Side-chain replacements in a minibinder against a MarR-type protein

The target was an HTH marR-type domain-containing protein from Actinomycetes.

Target sequence: MTSARSMPDDQHVDERDVVVYLGLLMSQARDLILASRHPLRPSQFRVISMVPYDAGVSMTDLAERVGMTKQGVGQFVSGLVESGHLAIEEDPDDRRRRVVTRTQRGNEVTAELAWMLEGLEETWAKQVGERRYAQFRRTLEEIALR

Starting binder: SRELARRIERLEREIERRFRAWEAQPDSDRKKGTLAILDFLGEEARVVAINLEGARNDDDLDAVDRMLRQVETALKVLAEPPPLQ

Structure prediction before any mutation:
């Protein structure tokens, strides 16, 4: 049985598929995080990073910041409290209110990850030049945040 | 709701299927980049599932639906691996 060429030619996929390049950049960040043995999963980091460094936030406000339901973010907060990265405390301005705060360990872990990601961006800027990287970053923000 | 739960389960199965299919491919930049995205999407699908478990009202369900559509859309952009020879 002779088969006609019915499938797209794979030779052109890399030239047209910006998603591959985005995935390769994501893989570099992932490799860096794995090598560092960072304790937080990306979803946990997303939650803890929205808790202020030096203040509390209500569960309702945190849910809005993260883009989760209140009950959904509550499950993440419970896990982060159990692991020692967050705490639930009384609001010093209203003892009947409860707020989520970062512990010292939570602050250290989030700062460490932020520092590692900044270092990765410095590596990219070194590869292509600071001016070119700044332009690339601005363009990416305009596209991603539209 | 039961519809959202079925969509999430289907999404999780499809992400896993695609991950396994790409793992079987010869090493390439396309394989490495695609697997990284699929790993990320798997984590996002888990987040959606957690939020569905906690949903209490229609506003919560609307938020879950929006989250789910984002992951479903992102998965549609990824190419399938070519057939193995």
């Amino acid at each position: 049985m002779t088969s006609a060429r019915s499938m797209p030619d794979d030779q052109h996929v890399d030239e047209r598929d910006v998603v591959v390049y985005l995935g390769l950049l994501m893989s570099q960040a992932r490799d860096l995080i794995l090598a560092s043995r960072h304790p937080l999963r990306p979803s946990q980091f997303r939650v803890i990073s929205m808790v202020p460094y030096d203040a509390g936030v209500s569960m309702t406000d945190l849910a809005e910041r993260v883009g989760m339901t209140k009950q959904g973010v509550g499950q993440f907060v419970s896990g982060l409290v159990e692991s020692g990265h967050l705490a639930i405390e009384e609001d010093p301005d209203d003892r009947r209110r409860r707020v989520v705060t970062r512990t010292q360990r939570g602050n250290e872990v989030t700062a460490e990850l932020a520092w590692m990601l900044e270092g990765l961006e410095e590596t990219w800027a070194k590869q292509v030049g600071e001016r070119r990287y700044a332009q690339f970053r601005r363009t990416l923000e305009e596209i991603a945040l539209r | 709701s039961r519809e959202l739960a079925r969509r999430i389960e289907r999404l999780e199965r499809e992400i896993e299927r695609r991950f396994r299919a790409w793992e079987a491919q010869p090493d390439s930049d396309r394989k490495k980049g695609t697997l990284a995205i699929l790993d990320f999407l798997g984590e996002e699908a888990r987040v959606v599932a957690i939020n569905l478990e906690g949903a209490r009202n229609d506003d919560d369900l609307d938020a879950v639906d929006r989250m789910l559509r984002q992951v479903e859309t992102a998965l549609k952009v990824l190419a399938e691996p070519p057939p193995l020879q």

Every structure here was modelled, and every verdict on binding is a prediction drawn from those models rather than a measurement.

Round 1. The replacement I50→A, in the binder's second helix, underperformed the starting design in silico. Isoleucine had rested against the target's Q75 and F76, whereas alanine only grazed G72 and Q75. Losing the nonpolar contact with the aromatic ring was the likely cost. The starting design remained the reference.

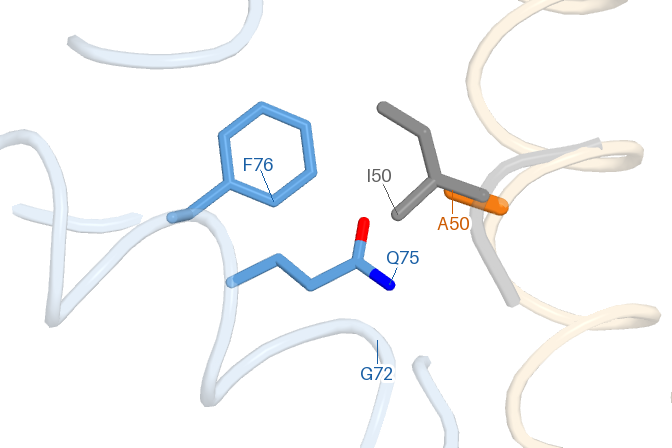
I50→A beside target G72, Q75 and F76, with the old side chain gray, the new one orange and target residues blue. These views use one predicted model apiece and draw its polar contacts as dashes; only those that persist from model to model count as bonds in the text.

Round 2. With D39→A + F40→N + I50→F + P83→E, computed binding went down. In helix 2, A39 gave up the salt bridge to the target's R30, N40 still met target M26, and F50 kept target F76 but lost Q75. Loop position 83 had no stable contact either way. No single replacement could be blamed.

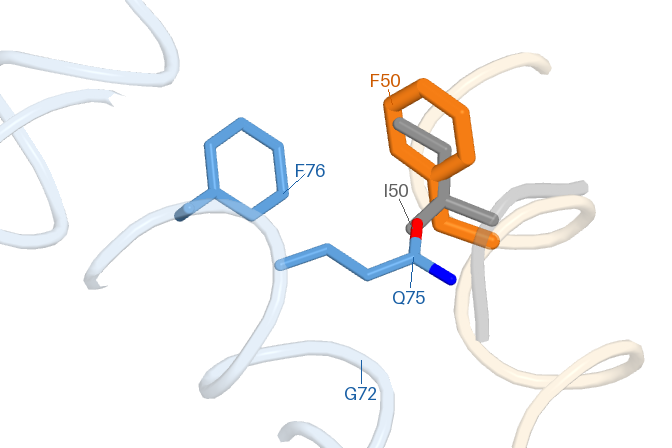
I50→F with target G72, Q75 and F76.

Round 3. D29→L + R30→K + E43→K + R56→Y was predicted to bind worse. L29 and the loop residue Y56 retained their target partners, L24 and Q71, while K30 loosened from V20. K43 lost both the salt bridge to target R41 and the hydrogen bond to target S43. Placing a positive charge near arginine was a plausible culprit, though it was not tested alone.

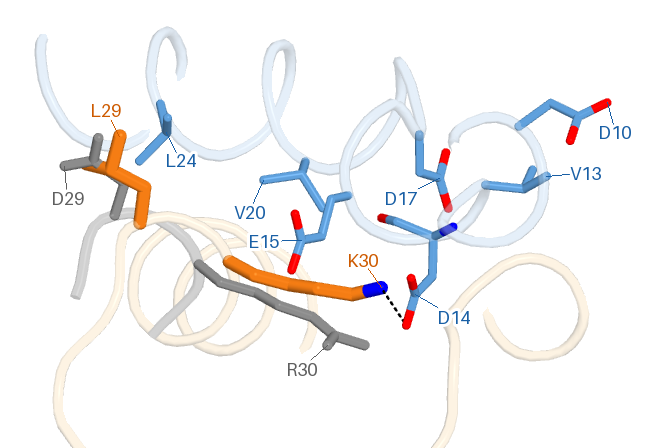
R30→K + D29→L near target D14, E15, V20 and L24.

Round 4. G54→A, in helix 2, was computed to be favorable and became the reference. Glycine had only skimmed the target's Q71 and Q75; the added methyl settled against Q71. That contact, perhaps helped by alanine's preference for helices, apparently outweighed binder K32 losing target S27 and its salt bridge to D31.

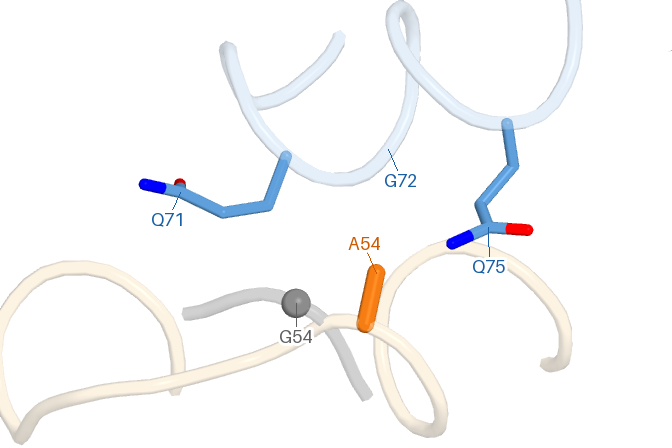
G54→A with target Q71, G72 and Q75.

Round 5. G33→A + T34→Y + E43→D + A63→I outperformed the reference in silico and took its place. A33 nestled against the target's V20, G23 and L24, which glycine had hardly reached, and Y34 newly brushed D17, V19 and V20. The shorter D43 packed less but preserved the bonds to target R41 and S43. From helix 3, I63 covered target M68 and T69, where alanine had merely grazed T69. Fuller packing at 33 and 63 probably helped, but the credit belonged to the set.

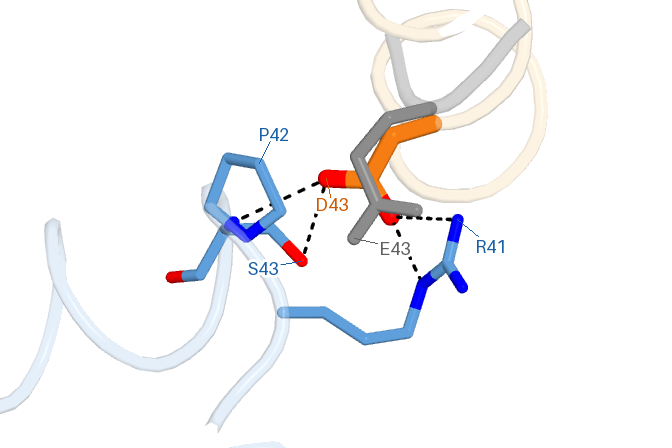
E43→D with target R41, P42 and S43.

Round 6. K32→R left computed binding essentially unchanged, and the reference stood. This helix 2 residue kept the target's L24 but released S27, while binder I37 picked up target M26. Either long, positive side chain seemed acceptable.

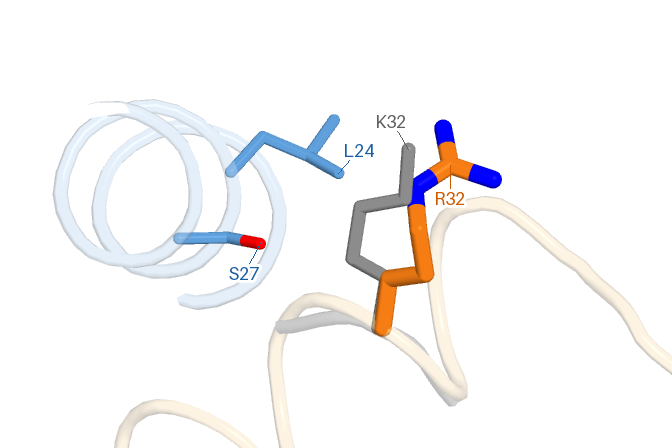
K32→R with target L24 and S27.

Round 7. D29→K + A33→P underperformed in silico. K29 left the target's L24 and only brushed V20, and binder K32 lost L24 and S27. P33 kept alanine's partners, but proline lacks the amide hydrogen a helix uses and may have disturbed this stretch. The charge reversal could also have contributed.

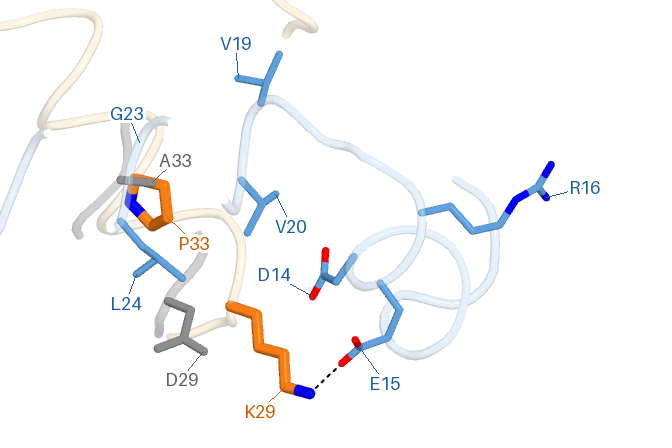
A33→P + D29→K near target R16, V20, G23 and L24.

Round 8. Computed binding fell sharply with A33→L + A36→V + D43→G + I63→V. G43 abandoned the target's R41 and S43, V63 no longer reached M68, and L33 lost L24, although V36 stayed on S27. Binder residues 30, 32 and 37 also lost packing. Removing the acidic anchor and crowding position 33 could both have mattered.

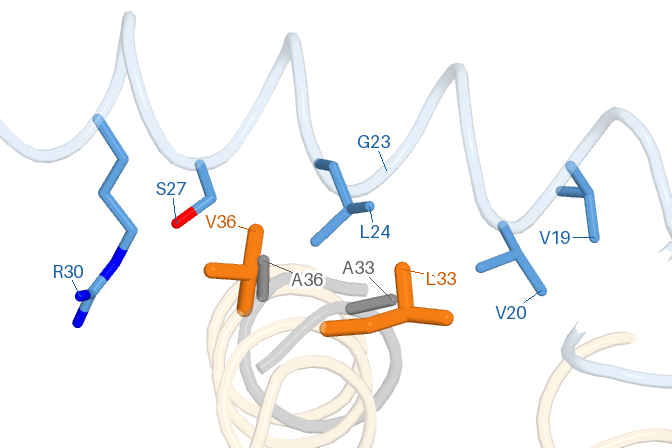
A33→L + A36→V near target V20, G23, L24 and S27.

Round 9. A33→T was predicted to bind worse. Threonine gained the target's V19 and a hydrogen bond to the V20 backbone, but left L24. Meanwhile binder K32 lost L24 and S27, and A36 lost S27. The branched side chain probably fitted poorly opposite target G23, shifting its neighbors out of contact.

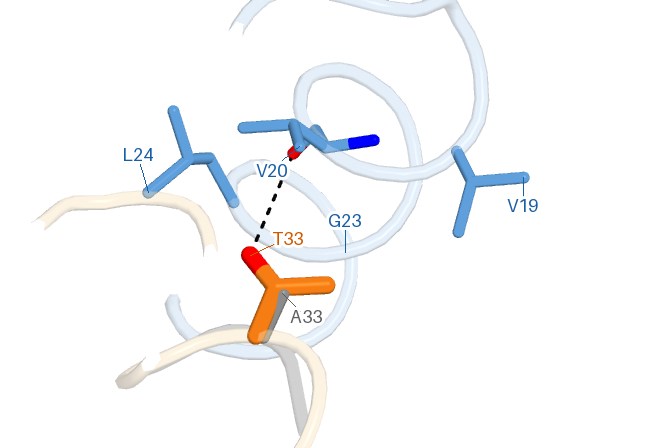
A33→T with target V19, V20, G23 and L24.

Round 10. V47→Y, in helix 2, was computed to be strongly unfavorable. Tyrosine kept valine's target partners, M68 and F76, added S43 and R46, and hydrogen-bonded to the S43 backbone, while binder I50 lost target Q75. The ring was probably too large for this site, despite its extra contacts.

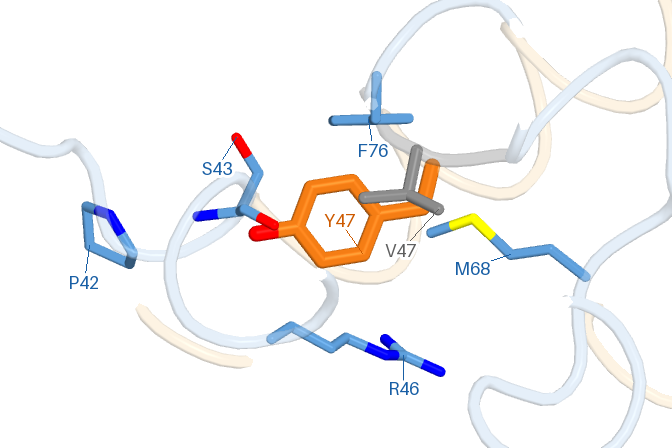
V47→Y with target S43, R46, M68 and F76.

Round 11. D29→L + K32→I + D39→E + E44→L performed about as well as the reference in silico and was not kept. Along helix 2, L29 and I32 both held the target's L24, though I32 lost S27, and E39 maintained the salt bridge to target R30. L44 forfeited the bridge to target R46, so that pairing looked dispensable, at least in this combination.

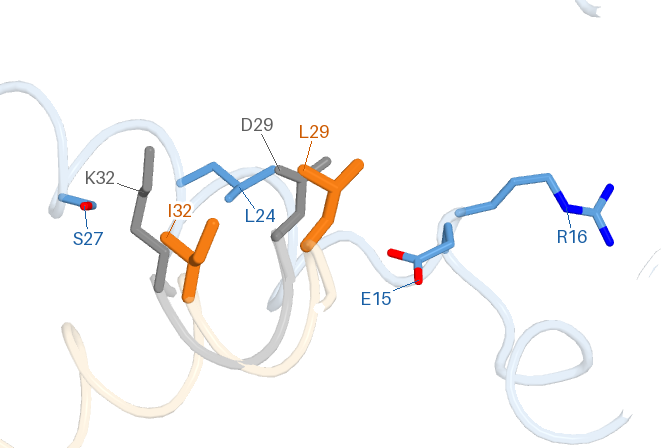
D29→L + K32→I near target R16, L24 and S27.

Round 12. Y34→M + F40→V + E44→N + M67→Q was predicted to bind far worse. M34 only grazed the target's V20, the smaller V40 still touched M26, and N44 lost the salt bridge to R46. In helix 3, Q67 traded packing on target M68 for a hydrogen bond to the G67 backbone, and binder I63 lost M68 too. Uncovering that methionine may have been costly, but its effect was not isolated.

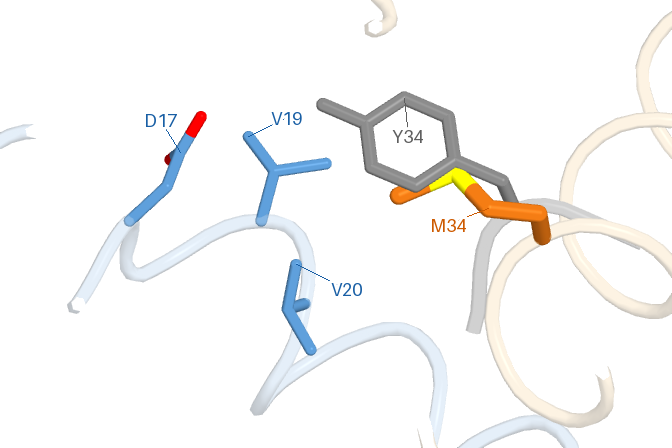
Y34→M with target D17, V19 and V20.

Round 13. Y34→H made no clear difference to computed binding and was not adopted. Tyrosine had lightly touched the target's D17, V19 and V20; histidine made no lasting contact. Those glancing contacts evidently added little.

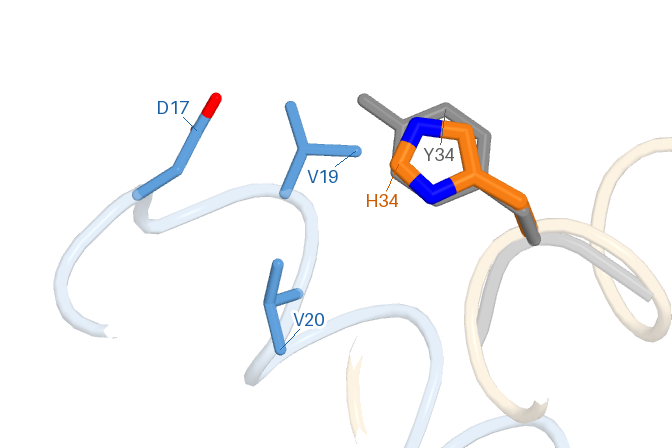
Y34→H with target D17, V19 and V20.

Round 14. Computed binding went down with I37→T + A54→K. The smaller, polar T37 withdrew from the target's G23 into faint contact with it and M26. K54 kept target Q71 and added G72, while binder K32 lost L24. Either thinner packing at 37 or the long, charged side chain at 54 could have been responsible.

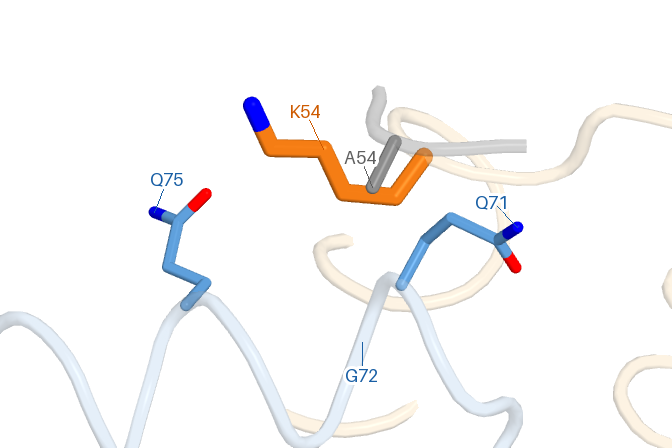
A54→K with target Q71, G72 and Q75.

Round 15. F40→L + V47→I + R56→D + D60→E underperformed in silico. L40 and E60, the latter in helix 3, kept the target's M26 and T69 respectively, but D56 mostly let go of Q71. I47 held target M68 and exchanged F76 for S43, and binder D43 lost its bridge to R41. This fitted a tight site at 47, without proving it.

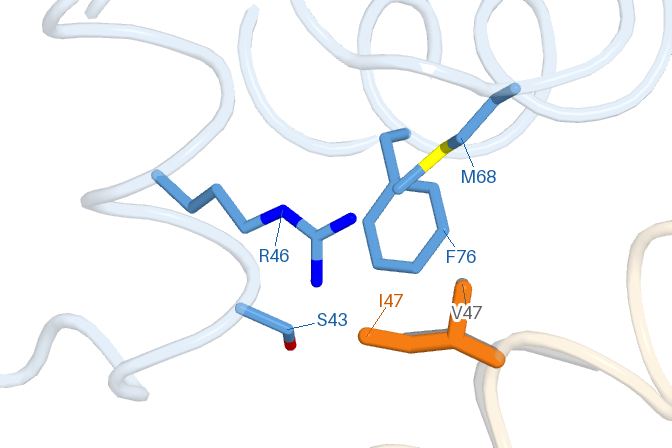
V47→I with target S43, R46, M68 and F76.

Round 16. F40→M + R66→G was computed to be neutral, so the reference stayed. Methionine lay against the target's M26 as phenylalanine had, suggesting that a long nonpolar side chain could substitute for the ring. In helix 3, G66 gave up only a marginal contact with target G67.

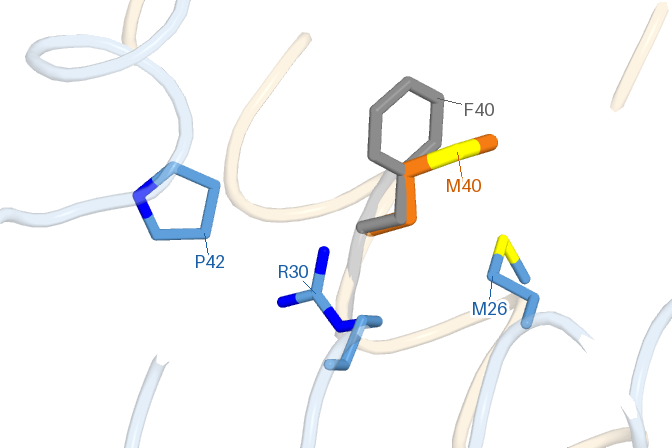
F40→M with target M26, R30 and P42.

Round 17. L52→F + E72→A was predicted to bind better and became the reference. Neither position, in helices 2 and 3 respectively, had a stable target contact before or after, so direct contacts did not explain the gain. Elsewhere, binder R30 formed a salt bridge with target D17, and binder I37 and V77 met target M26 and V19. A small adjustment of the helices was one possible cause.

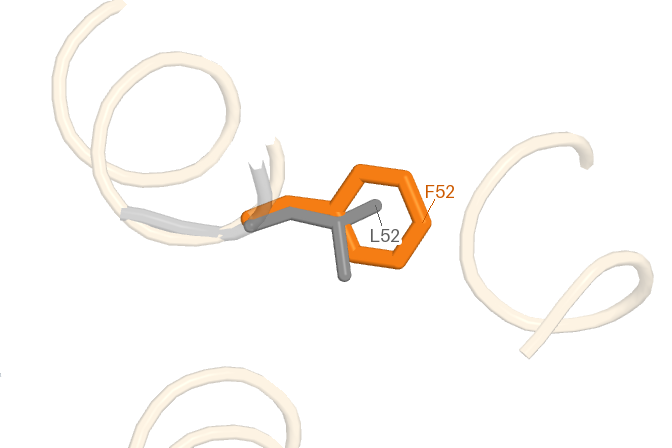
L52→F, with no target residue close enough to be drawn.

Round 18. With R30→A + V77→L, computed binding held level, and the pair was not kept. A30 lost the salt bridge to the target's D17 and the packing on E15 and V20, hydrogen-bonding to E15 through its own backbone. L77 left target V19 as binder Y34 moved onto it. The lost contacts were apparently minor or compensated.

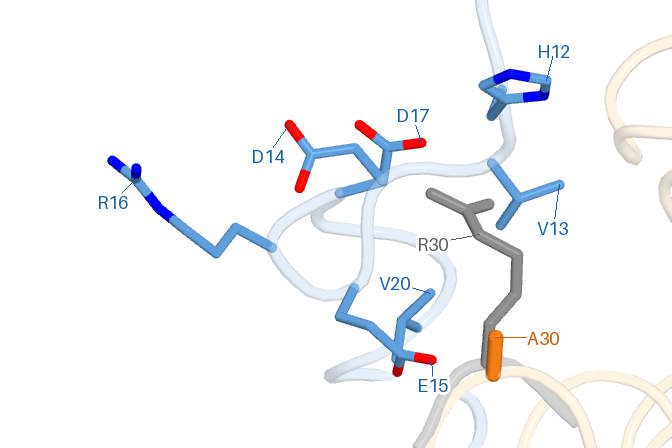
R30→A near target E15, D17 and V20.

The best design was the one from round 17, carrying G33→A + T34→Y + E43→D + L52→F + G54→A + A63→I + E72→A. It was predicted to bind far better than the start, with a confidently modelled interface.

Final binder: SRELARRIERLEREIERRFRAWEAQPDSDRKKAYLAILDFLGDEARVVAINFEAARNDDDLDIVDRMLRQVATALKVLAEPPPLQ

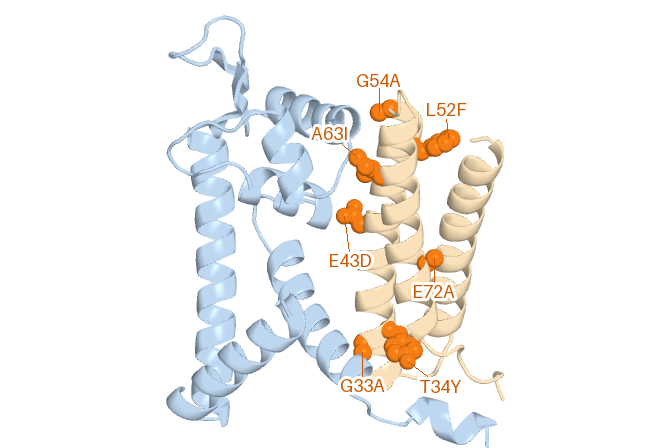
The final complex, with the target pale blue, the binder pale orange and side chains that differ from the start as orange spheres.

For this target, the predictions favored closely fitted side chains along binder helix 2: alanine at 33 against target V20, G23 and L24, valine at 47 against M68 and F76, isoleucine at 50 against Q75 and F76, and alanine at 54 against Q71. With less certainty, since the evidence came from combined replacements, they favored an acid at 43 facing target R41 and S43, sizeable nonpolar residues at 37 and 40 near M26, and I63 and M67 covering target M68. Binder N51, hydrogen-bonded to target T69, was never varied.

Binder positions 32 and 34 tolerated some change, and the salt bridges from 30 and 44 looked optional. The predictions argued against threonine at 33, tyrosine at 47 and alanine at 50 and, more tentatively, against proline or leucine at 33 and losing the acid at 43. A side chain that fitted its space generally fared better in the models than one that simply touched more of the target.